# A Minibinder for Fungal Thymidylate Kinase

The target was thymidylate kinase from Dikarya, an enzyme that phosphorylates thymidine monophosphate. Its site combined nonpolar helical surfaces, acidic side chains and neighboring loops.

Target sequence: MARGRLIVIEGLDRSGKSTQCAHLLSALQQEGTSSSSTTAELYKFPDRTTAIGTMIDGYLRSTTTLDDRAIHLLFSANRWERADTILASLAAGRHVLCDRYLYSGIAYSLTKPGLEPGWCRAGDVGLPLPDAIFFLDVPEDVARRRGGFGQERYERVETQRAVRAQFLQLFHADETVTFVDAAHDVQHVRRKIWEKVQDLLATEPGPLGQFS

Starting sequence of the 94-residue minibinder: RDRDDDDDDDDDDADAFADFFDRADDGDNGRSADRVRRIFEMALEILMQELRRYRGNGGGGERARERMRNVEQQLKEALAALDEYIDEQRRRRR

The two are predicted to dock like this:
């Protein structure tokens, strides 16, 4: 039985990430309509439905404060809370789509003074490695026009600019990453992502990797 | 992440804390549960060291006292969250 694929969508705020996740999830589920065994699931990180996630939620809403190192580790623990469930779904042949993953945790923390790349990666070492990563890149002025000012920490333009730089550095030379120009219209972006996913699904999956 | 401790009082607290969690790890928890616990222990250690630093500066101003109260609150919430996570894992094993 072929395992499901782990697919991650990363991107800046206002990049259309949630819309694209919904489209991809629907497309993956339609591919399985002829078979009851092939489905897809969506996970969002941070997962604010857990006890750890509640602490993260307060931090992101700015109702609480936390040491930068402590909150980084809570984000990492929050991902580990779902790792066994993700692995089980993949082993059962179900695809898993993540709306943000460990790359967000690393990229956002690296914008903060005093946090070093090796330390920022350490908590996530061993998590399931995605088969494909999509980075939805959007110019600053386009993101501003798409509406919705953030009510949460990190949603300032200056912060998003710094986060983008960290994503680009993190994804440098990573062949599993597809850079997507999210300034294009929604249907163009959706089609580009789907074509890459179809290519992924057309090949035999190798063993699932681990982040290192 | 230079948490190198000399043979100070801080070493004694950290050793006792680590021993507690090491002894609790022999349960039939999944590998992910063990990682959640260990990562959470690191976060707790950071908060405890921060609190100890504020207590050592007992003559600090109002801002220092406010930060200490916030750290105490976050530590309390983190411990409660860990307890709930452990309880959830035990329920899933039944």
């Amino acid at each position: 039985m072929a395992r499901g694929r782990l697919i991650v969508i990363e991107g800046l705020d206002r990049s259309g990430k949630s819309t694209q996740c919904a489209h991809l999830l629907s497309a993956l589920q339609q591919e399985g309509t002829s078979s009851s065994s092939t489905t897809a699931e969506l996970y969002k990180f941070p997962d604010r439905t857990t006890a750890i996630g509640t602490m993260i939620d307060g931090y992101l809403r700015s109702t609480t404060t936390l040491d930068d190192r402590a909150i980084h580790l809570l984000f990492s623990a929050n991902r580990w809370e779902r790792a066994d469930t993700i692995l089980a779904s993949l082993a059962a042949g179900r695809h898993v789509l993540c709306d943000r993953y460990l790359y967000s945790g690393i990229a956002y923390s690296l914008t903060k003074p005093g946090l070093e790349p090796g330390w920022c990666r350490a908590g996530d070492v061993g998590l399931p490695l995605p088969d494909a990563i999509f980075f939805l890149d959007v110019p600053e002025d386009v993101a501003r026009r798409r509406g919705g000012f953030g009510q949460e920490r990190y949603e300032r333009v200056e912060t998003q600019r710094a986060v983008r730089a960290q994503f680009l550095q993190l994804f440098h030379a990573d062949e599993t990453v597809t850079f997507v120009d999210a300034a294009h219209d929604v249907q163009h972006v959706r089609r580009k992502i789907w074509e890459k996913v179809q290519d992924l699904l057309a090949t035999e999956p190798g063993p699932l990797g681990q982040f290192s | 992440r230079d948490r190198d401790d000399d043979d100070d009082d801080d070493d004694d607290d950290a050793d006792a804390f680590a021993d507690f969690f090491d002894r609790a790890d022999d349960g039939d928890n999944g590998r992910s549960a063990d990682r959640v616990r260990r990562i959470f222990e690191m976060a707790l250690e950071i908060l405890m060291q921060e609190l100890r630093r504020y207590r050592g500066n007992g003559g600090g101003g109002e801002r220092a006292r406010e930060r200490m109260r916030n750290v105490e609150q976050q530590l309390k919430e983190a411990l409660a969250a860990l307890d709930e996570y452990i309880d959830e894992q035990r329920r899933r094993r039944r």

All structures and binding effects described here were inferred by computation, not observed.

At the start, binder helix 3 lay along the target from L66 to D84, while helix 4 reached target M55 and the T64–L66 loop. Each round made several replacements in the reference, the best design so far, and was judged against it. Effects of individual replacements could therefore only be inferred.

## Round 1: S32G, F40Y, R92K

S32G, F40Y and R92K were predicted to destabilize the complex greatly. The variant could not be placed reliably, leaving its contacts unknown. Binder S32 had hydrogen-bonded to target D84, and binder F40 had rested against target I52 and L74. Removing the serine hydroxyl and adding one beside nonpolar residues may both have been costly.

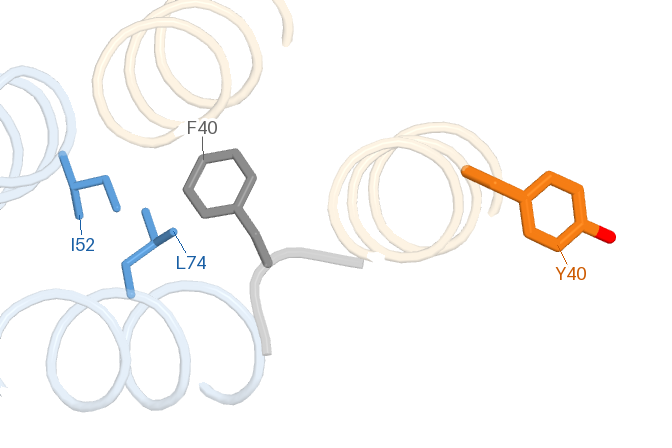
F40Y laid onto the earlier pose, with the old side chain gray, the new one orange, and target I52 and L74 blue. Only one of the repeated predictions is pictured each time, with dashes for its possible hydrogen bonds; the description keeps to bonds found in a majority of the models.

## Round 2: S32Y, V36F, N70E

With S32Y, V36F and N70E, the design came out far behind in the prediction. Both new rings met target W80, but hydrogen bonds to target D84 and T65 disappeared and the binder shifted. Aromatic bulk apparently made a poor substitute for those polar links.

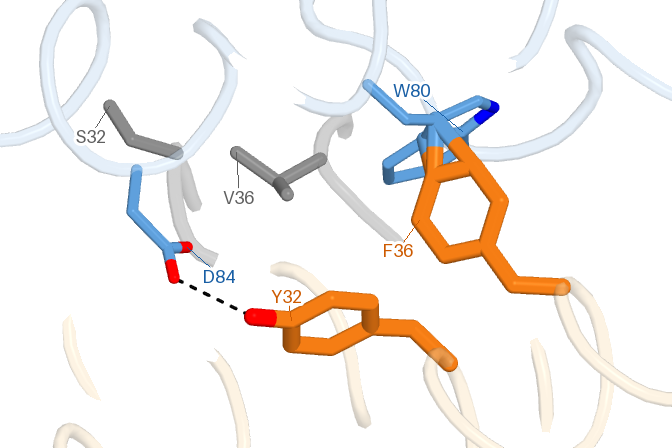
S32Y and V36F near target W80 and D84, with the old binder laid onto the new pose.

## Round 3: R1G, S32T, N70Q

R1G, S32T and N70Q were expected to hurt badly. Threonine kept a hydrogen bond to target D84 but lost the one to its backbone. Glutamine only brushed target T65, although binder Q74 gained a bond to that residue's backbone. Position 1 had no lasting contact either way, and these modest changes did not explain so large a setback.

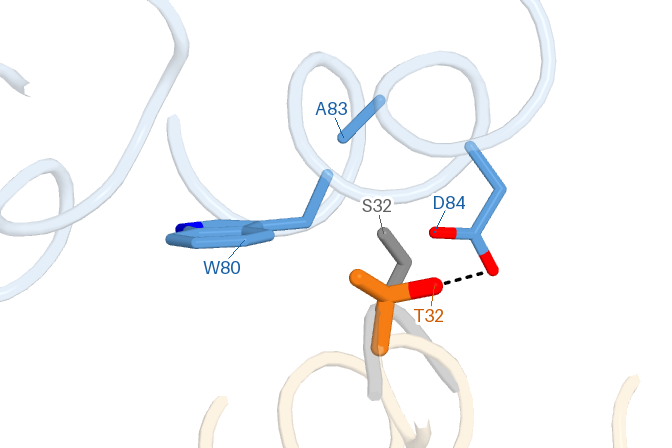
S32T beside target W80, A83 and D84.

## Round 4: D28K, V36I, F40L

D28K, V36I and F40L were predicted to boost binding, and the variant became the reference. Isoleucine retained target W80 and E81, leucine kept target I52 but released L74, and position 28 stayed uninvolved. The binder shifted, its E50 bonding to the backbone of target D67 and its V71 reaching target M55, while its I39 left target W80 and G123. Redistributing nonpolar bulk may have seated the helix better.

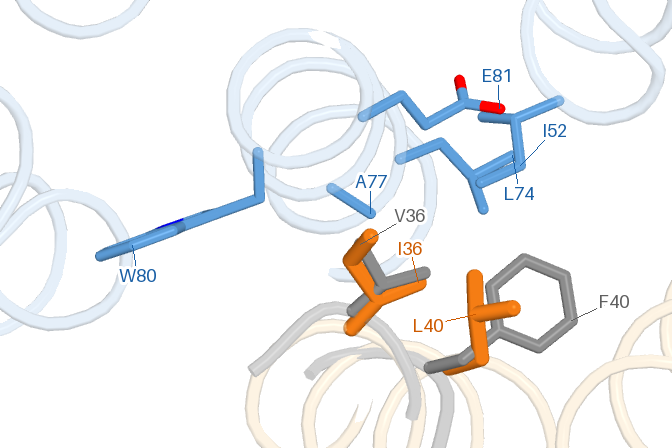
V36I and F40L among target I52, L74, A77, W80 and E81.

## Round 5: F17V, I36V, A43I

The prediction put F17V, I36V and A43I behind the reference. Binder V17 kept target W119 but lost L73 and A122, while binder V36 kept the same partners. Binder I43 added target A70 and L74, yet the recently gained links to target M55 and the D67 backbone vanished. Extra bulk at one spot may have disturbed the fit elsewhere.

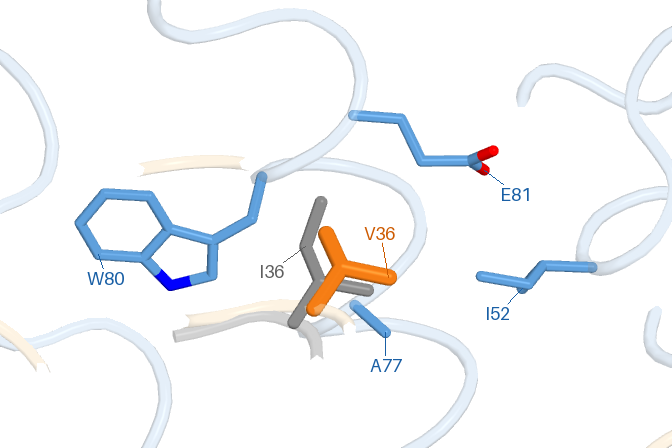
I36V with target I52, A77, W80 and E81.

## Round 6: F17M, G30P, M68A

Together, F17M, G30P and M68A were predicted to diminish binding. Methionine at 17 lost target L73, proline merely grazed target D84, and alanine no longer reached target T65. Binder E50 also lost its backbone bond to target D67, suggesting a looser hold on that loop.

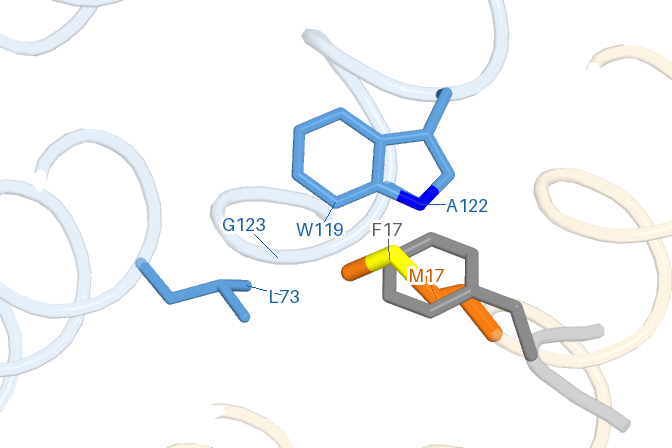
F17M near target L73, W119, A122 and G123.

## Round 7: I39A, E50V, R67L

I39A, E50V and R67L were expected to hurt severely, and no dependable arrangement emerged. In the reference, binder I39 had covered target L73 and A77, while binder E50 and R67 had bonded to the target backbone at D67 and T63. The new side chains could form no hydrogen bonds, and alanine offered little surface, plausibly removing several supports at once.

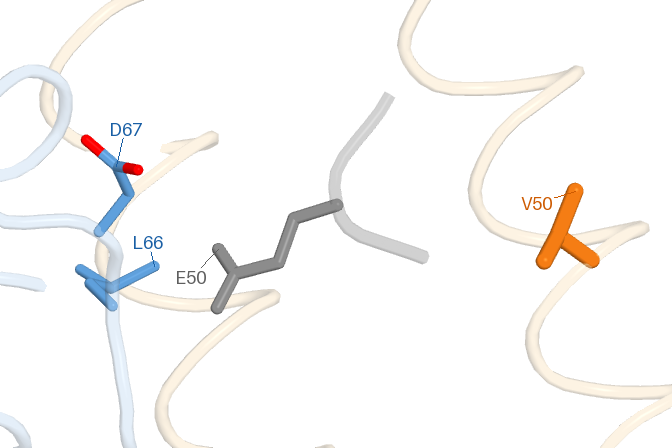
E50V laid onto the earlier pose beside target L66 and D67.

## Round 8: S32T, E50D, V71M

S32T, E50D and V71M came out about level in the prediction, so the reference stood. Threonine added contact with target W80 and D84, and methionine retained target M55, T64 and L66. The shorter aspartate lost the backbone bond to target D67 while remaining near its negative charge. Gains and losses may have cancelled.

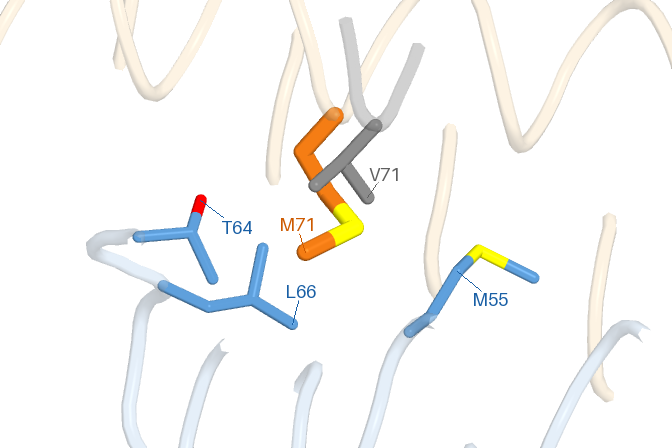
V71M against target M55, T64 and L66.

## Round 9: F17V, Q74L, L75I

A large loss of binding was predicted for F17V, Q74L and L75I. Binder positions 74 and 75 still touched target M55, but position 17 left the target entirely. The binder moved and lost its bond to the target D67 backbone. Either the missing ring or the altered shapes against M55 could have displaced it.

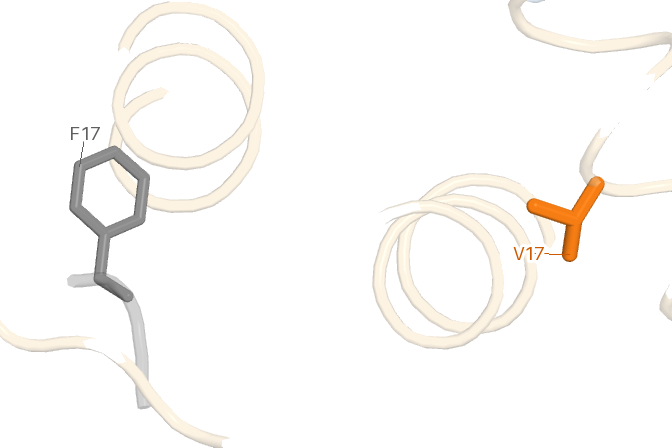
F17V with the old binder laid onto the new pose and no target residue near enough to draw.

## Round 10: L40F, M42L, V71F

L40F, M42L and V71F were predicted to destabilize the complex markedly. Binder F40 regained target L74, and position 42 remained marginal. Binder F71 exchanged target M55 and T64 for A70, while binder I46 lost target D67 and A70, and the D67 backbone bond broke. The ring at 71 may have crowded its neighbors away.

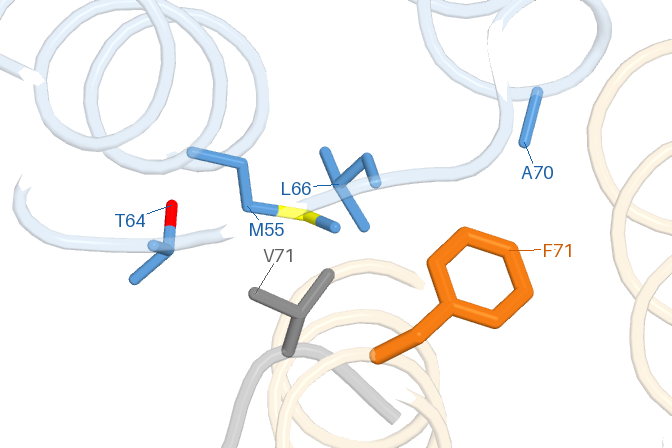
V71F among target M55, T64, L66 and A70.

## Round 11: I39L, L47Q, A64D

I39L, L47Q and A64D came out ahead in the prediction and were carried into the reference. Leucine added target S76 to L73 and A77. Glutamine preserved contact with target L66 while hydrogen-bonding to the flanking T65 and D67 backbone. Position 64 still only skimmed target T65.

As the binder shifted, its R35 gained a bond to the target G123 backbone and its E50 lost the one to D67. An amide can both donate and accept hydrogen bonds, so glutamine probably suited the loop better than leucine had.

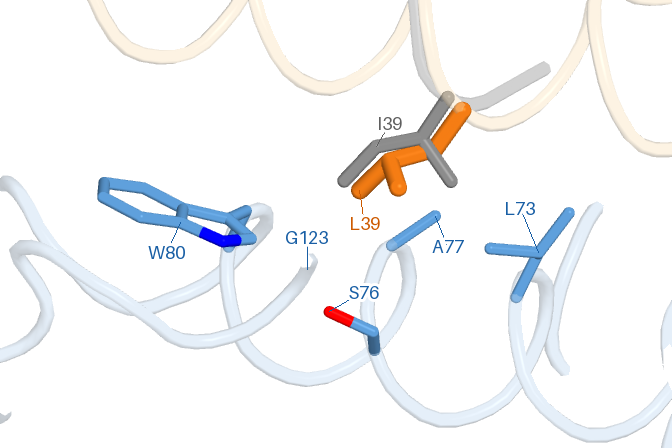
I39L with target L73, S76, A77, W80 and G123.

## Round 12: F17L, M68A, V71M

F17L, M68A and V71M were expected to hurt. Leucine reached target W119 and A122, and methionine at 71 added target M55 and T64. However, alanine nearly lost target T65, and binder F20 left target E81. As in round 6, shortening binder M68 may have left the loop less supported.

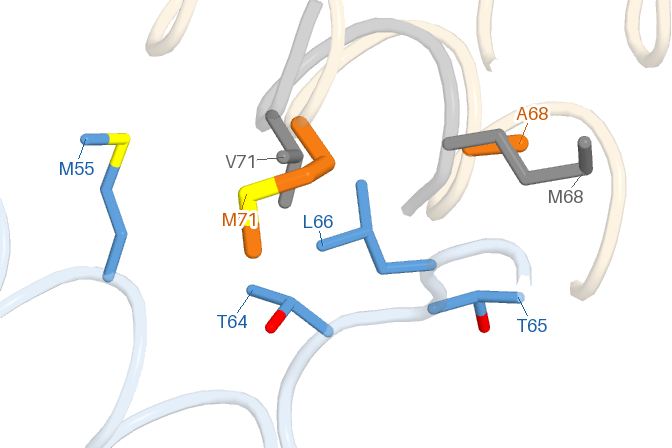
V71M and M68A near target M55, T64, T65 and L66.

## Round 13: N29S, E50D, R67F

The variant with N29S, E50D and R67F fell far behind in the prediction. Serine lost only a faint contact with target D84, and aspartate preserved a salt bridge to target R69. Phenylalanine seemed the likelier cause: it gave up arginine's bond to the target S62 backbone and its close fit against T63 and T64.

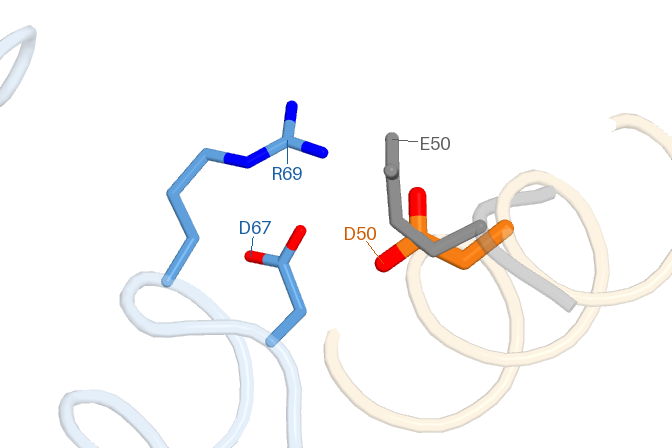
E50D beside target D67 and R69.

## Round 14: F20M, D25V, R67K

F20M, D25V and R67K left predicted binding essentially unchanged and were not retained. Methionine added target T50, while valine removed a negative charge near target D84 and met A88. Lysine preserved the bond to the target S62 backbone, suggesting that another long, positively charged donor could stand in for arginine.

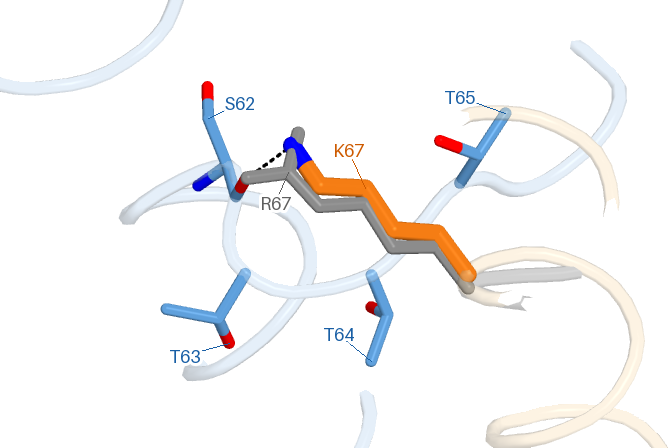
R67K along target S62, T63, T64 and T65.

## Round 15: F20Y, I36S, D64L

F20Y, I36S and D64L were predicted to diminish binding sharply. Tyrosine lost target E81, leucine settled against target T65, and the binder shifted. Serine bonded to the target A77 backbone but abandoned W80 and E81. That bond may not have repaid the loss of isoleucine's nonpolar surface.

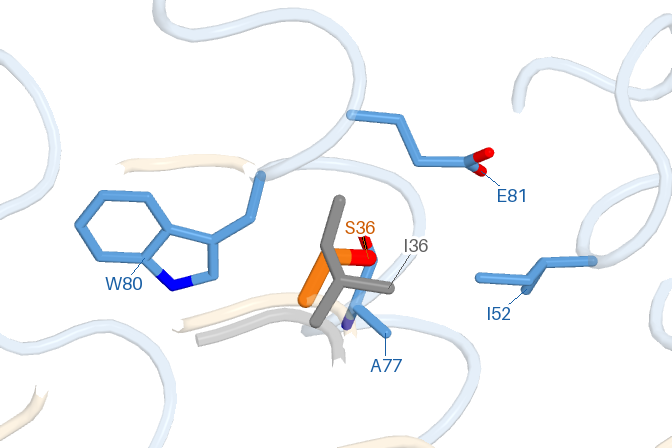
I36S with target I52, A77, W80 and E81.

## Round 16: I36W, M42F, R67Y

Strong destabilization was predicted for I36W, M42F and R67Y. Tryptophan kept target E81 but lost W80, phenylalanine stayed on target L73, and tyrosine disengaged from the loop. In the shifted complex, binder Q47 also lost its bond to target T65. The rigid rings may have fitted poorly where slimmer side chains had sat.

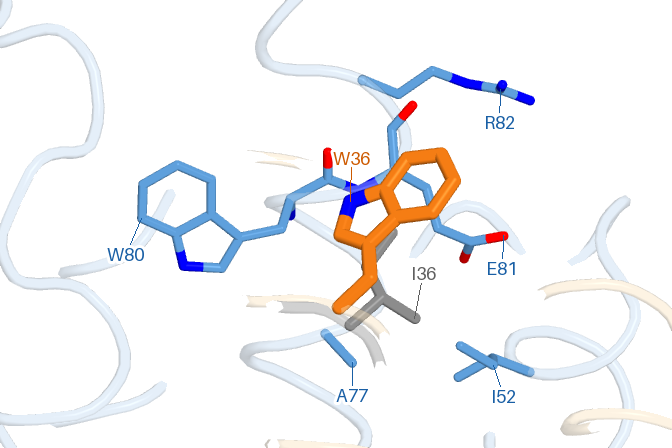
I36W among target I52, A77, W80, E81 and R82.

## Round 17: R35L, L40F, A78L

R35L, L40F and A78L were expected to hurt greatly. Binder F40 and L78 both gained target L74. Leucine at 35 kept target W80 but could not reproduce arginine's bonds to the target G123 and V125 backbone. That loss, or crowding around L74, may have outweighed the added contact.

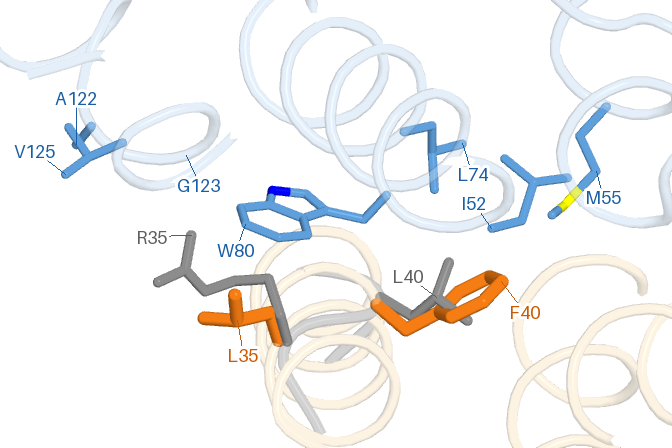
R35L and L40F with target I52, L74, W80, G123 and V125.

## The resulting design

The round 11 design was the best overall and came out ahead of the start in the prediction. It carried D28K, V36I, I39L, F40L, L47Q and A64D, and its interface was modelled with confidence.

Final sequence: RDRDDDDDDDDDDADAFADFFDRADDGKNGRSADRIRRLLEMALEIQMQELRRYRGNGGGGERDRERMRNVEQQLKEALAALDEYIDEQRRRRR

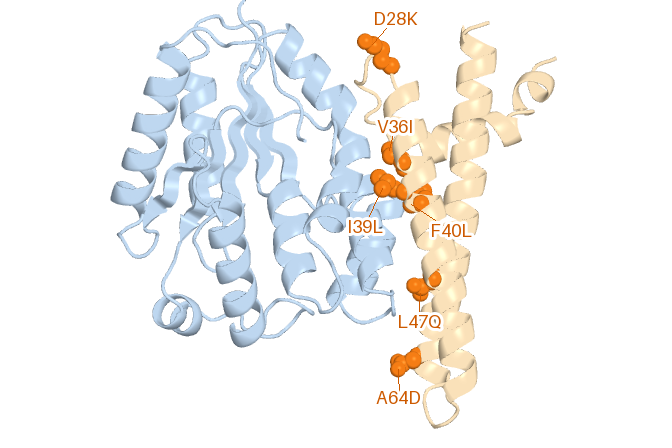
The final complex, with the target pale blue, the binder pale orange, and side chains that differ from the start as orange spheres.

## What the predictions favored

The predictions favored a moderately sized aliphatic core on binder helix 3: I36 against target W80 and E81, L39 against L73, S76 and A77, L40 against I52, and the small A43 against A70, L73 and L74. On helix 4, binder M68, V71 and L75 extended this surface to target T65, L66 and M55, respectively.

Around the core, they favored polar side chains able to reach the target's loop backbone: binder R35 to G123 and V125, Q47 to T65 and D67, and arginine or lysine at 67 to S62. Binder S32 supplied a small hydroxyl for target D84, and binder E50 an acid for target R69.

The changes to avoid, each seen only in combination, were aromatic rings at binder positions 36, 40, 67 and 71, much smaller residues at 36, 39 and 68, and nonpolar residues at 35 and 67. Added nonpolar contact was generally not predicted to pay when it cost hydrogen bonds to the target's loops.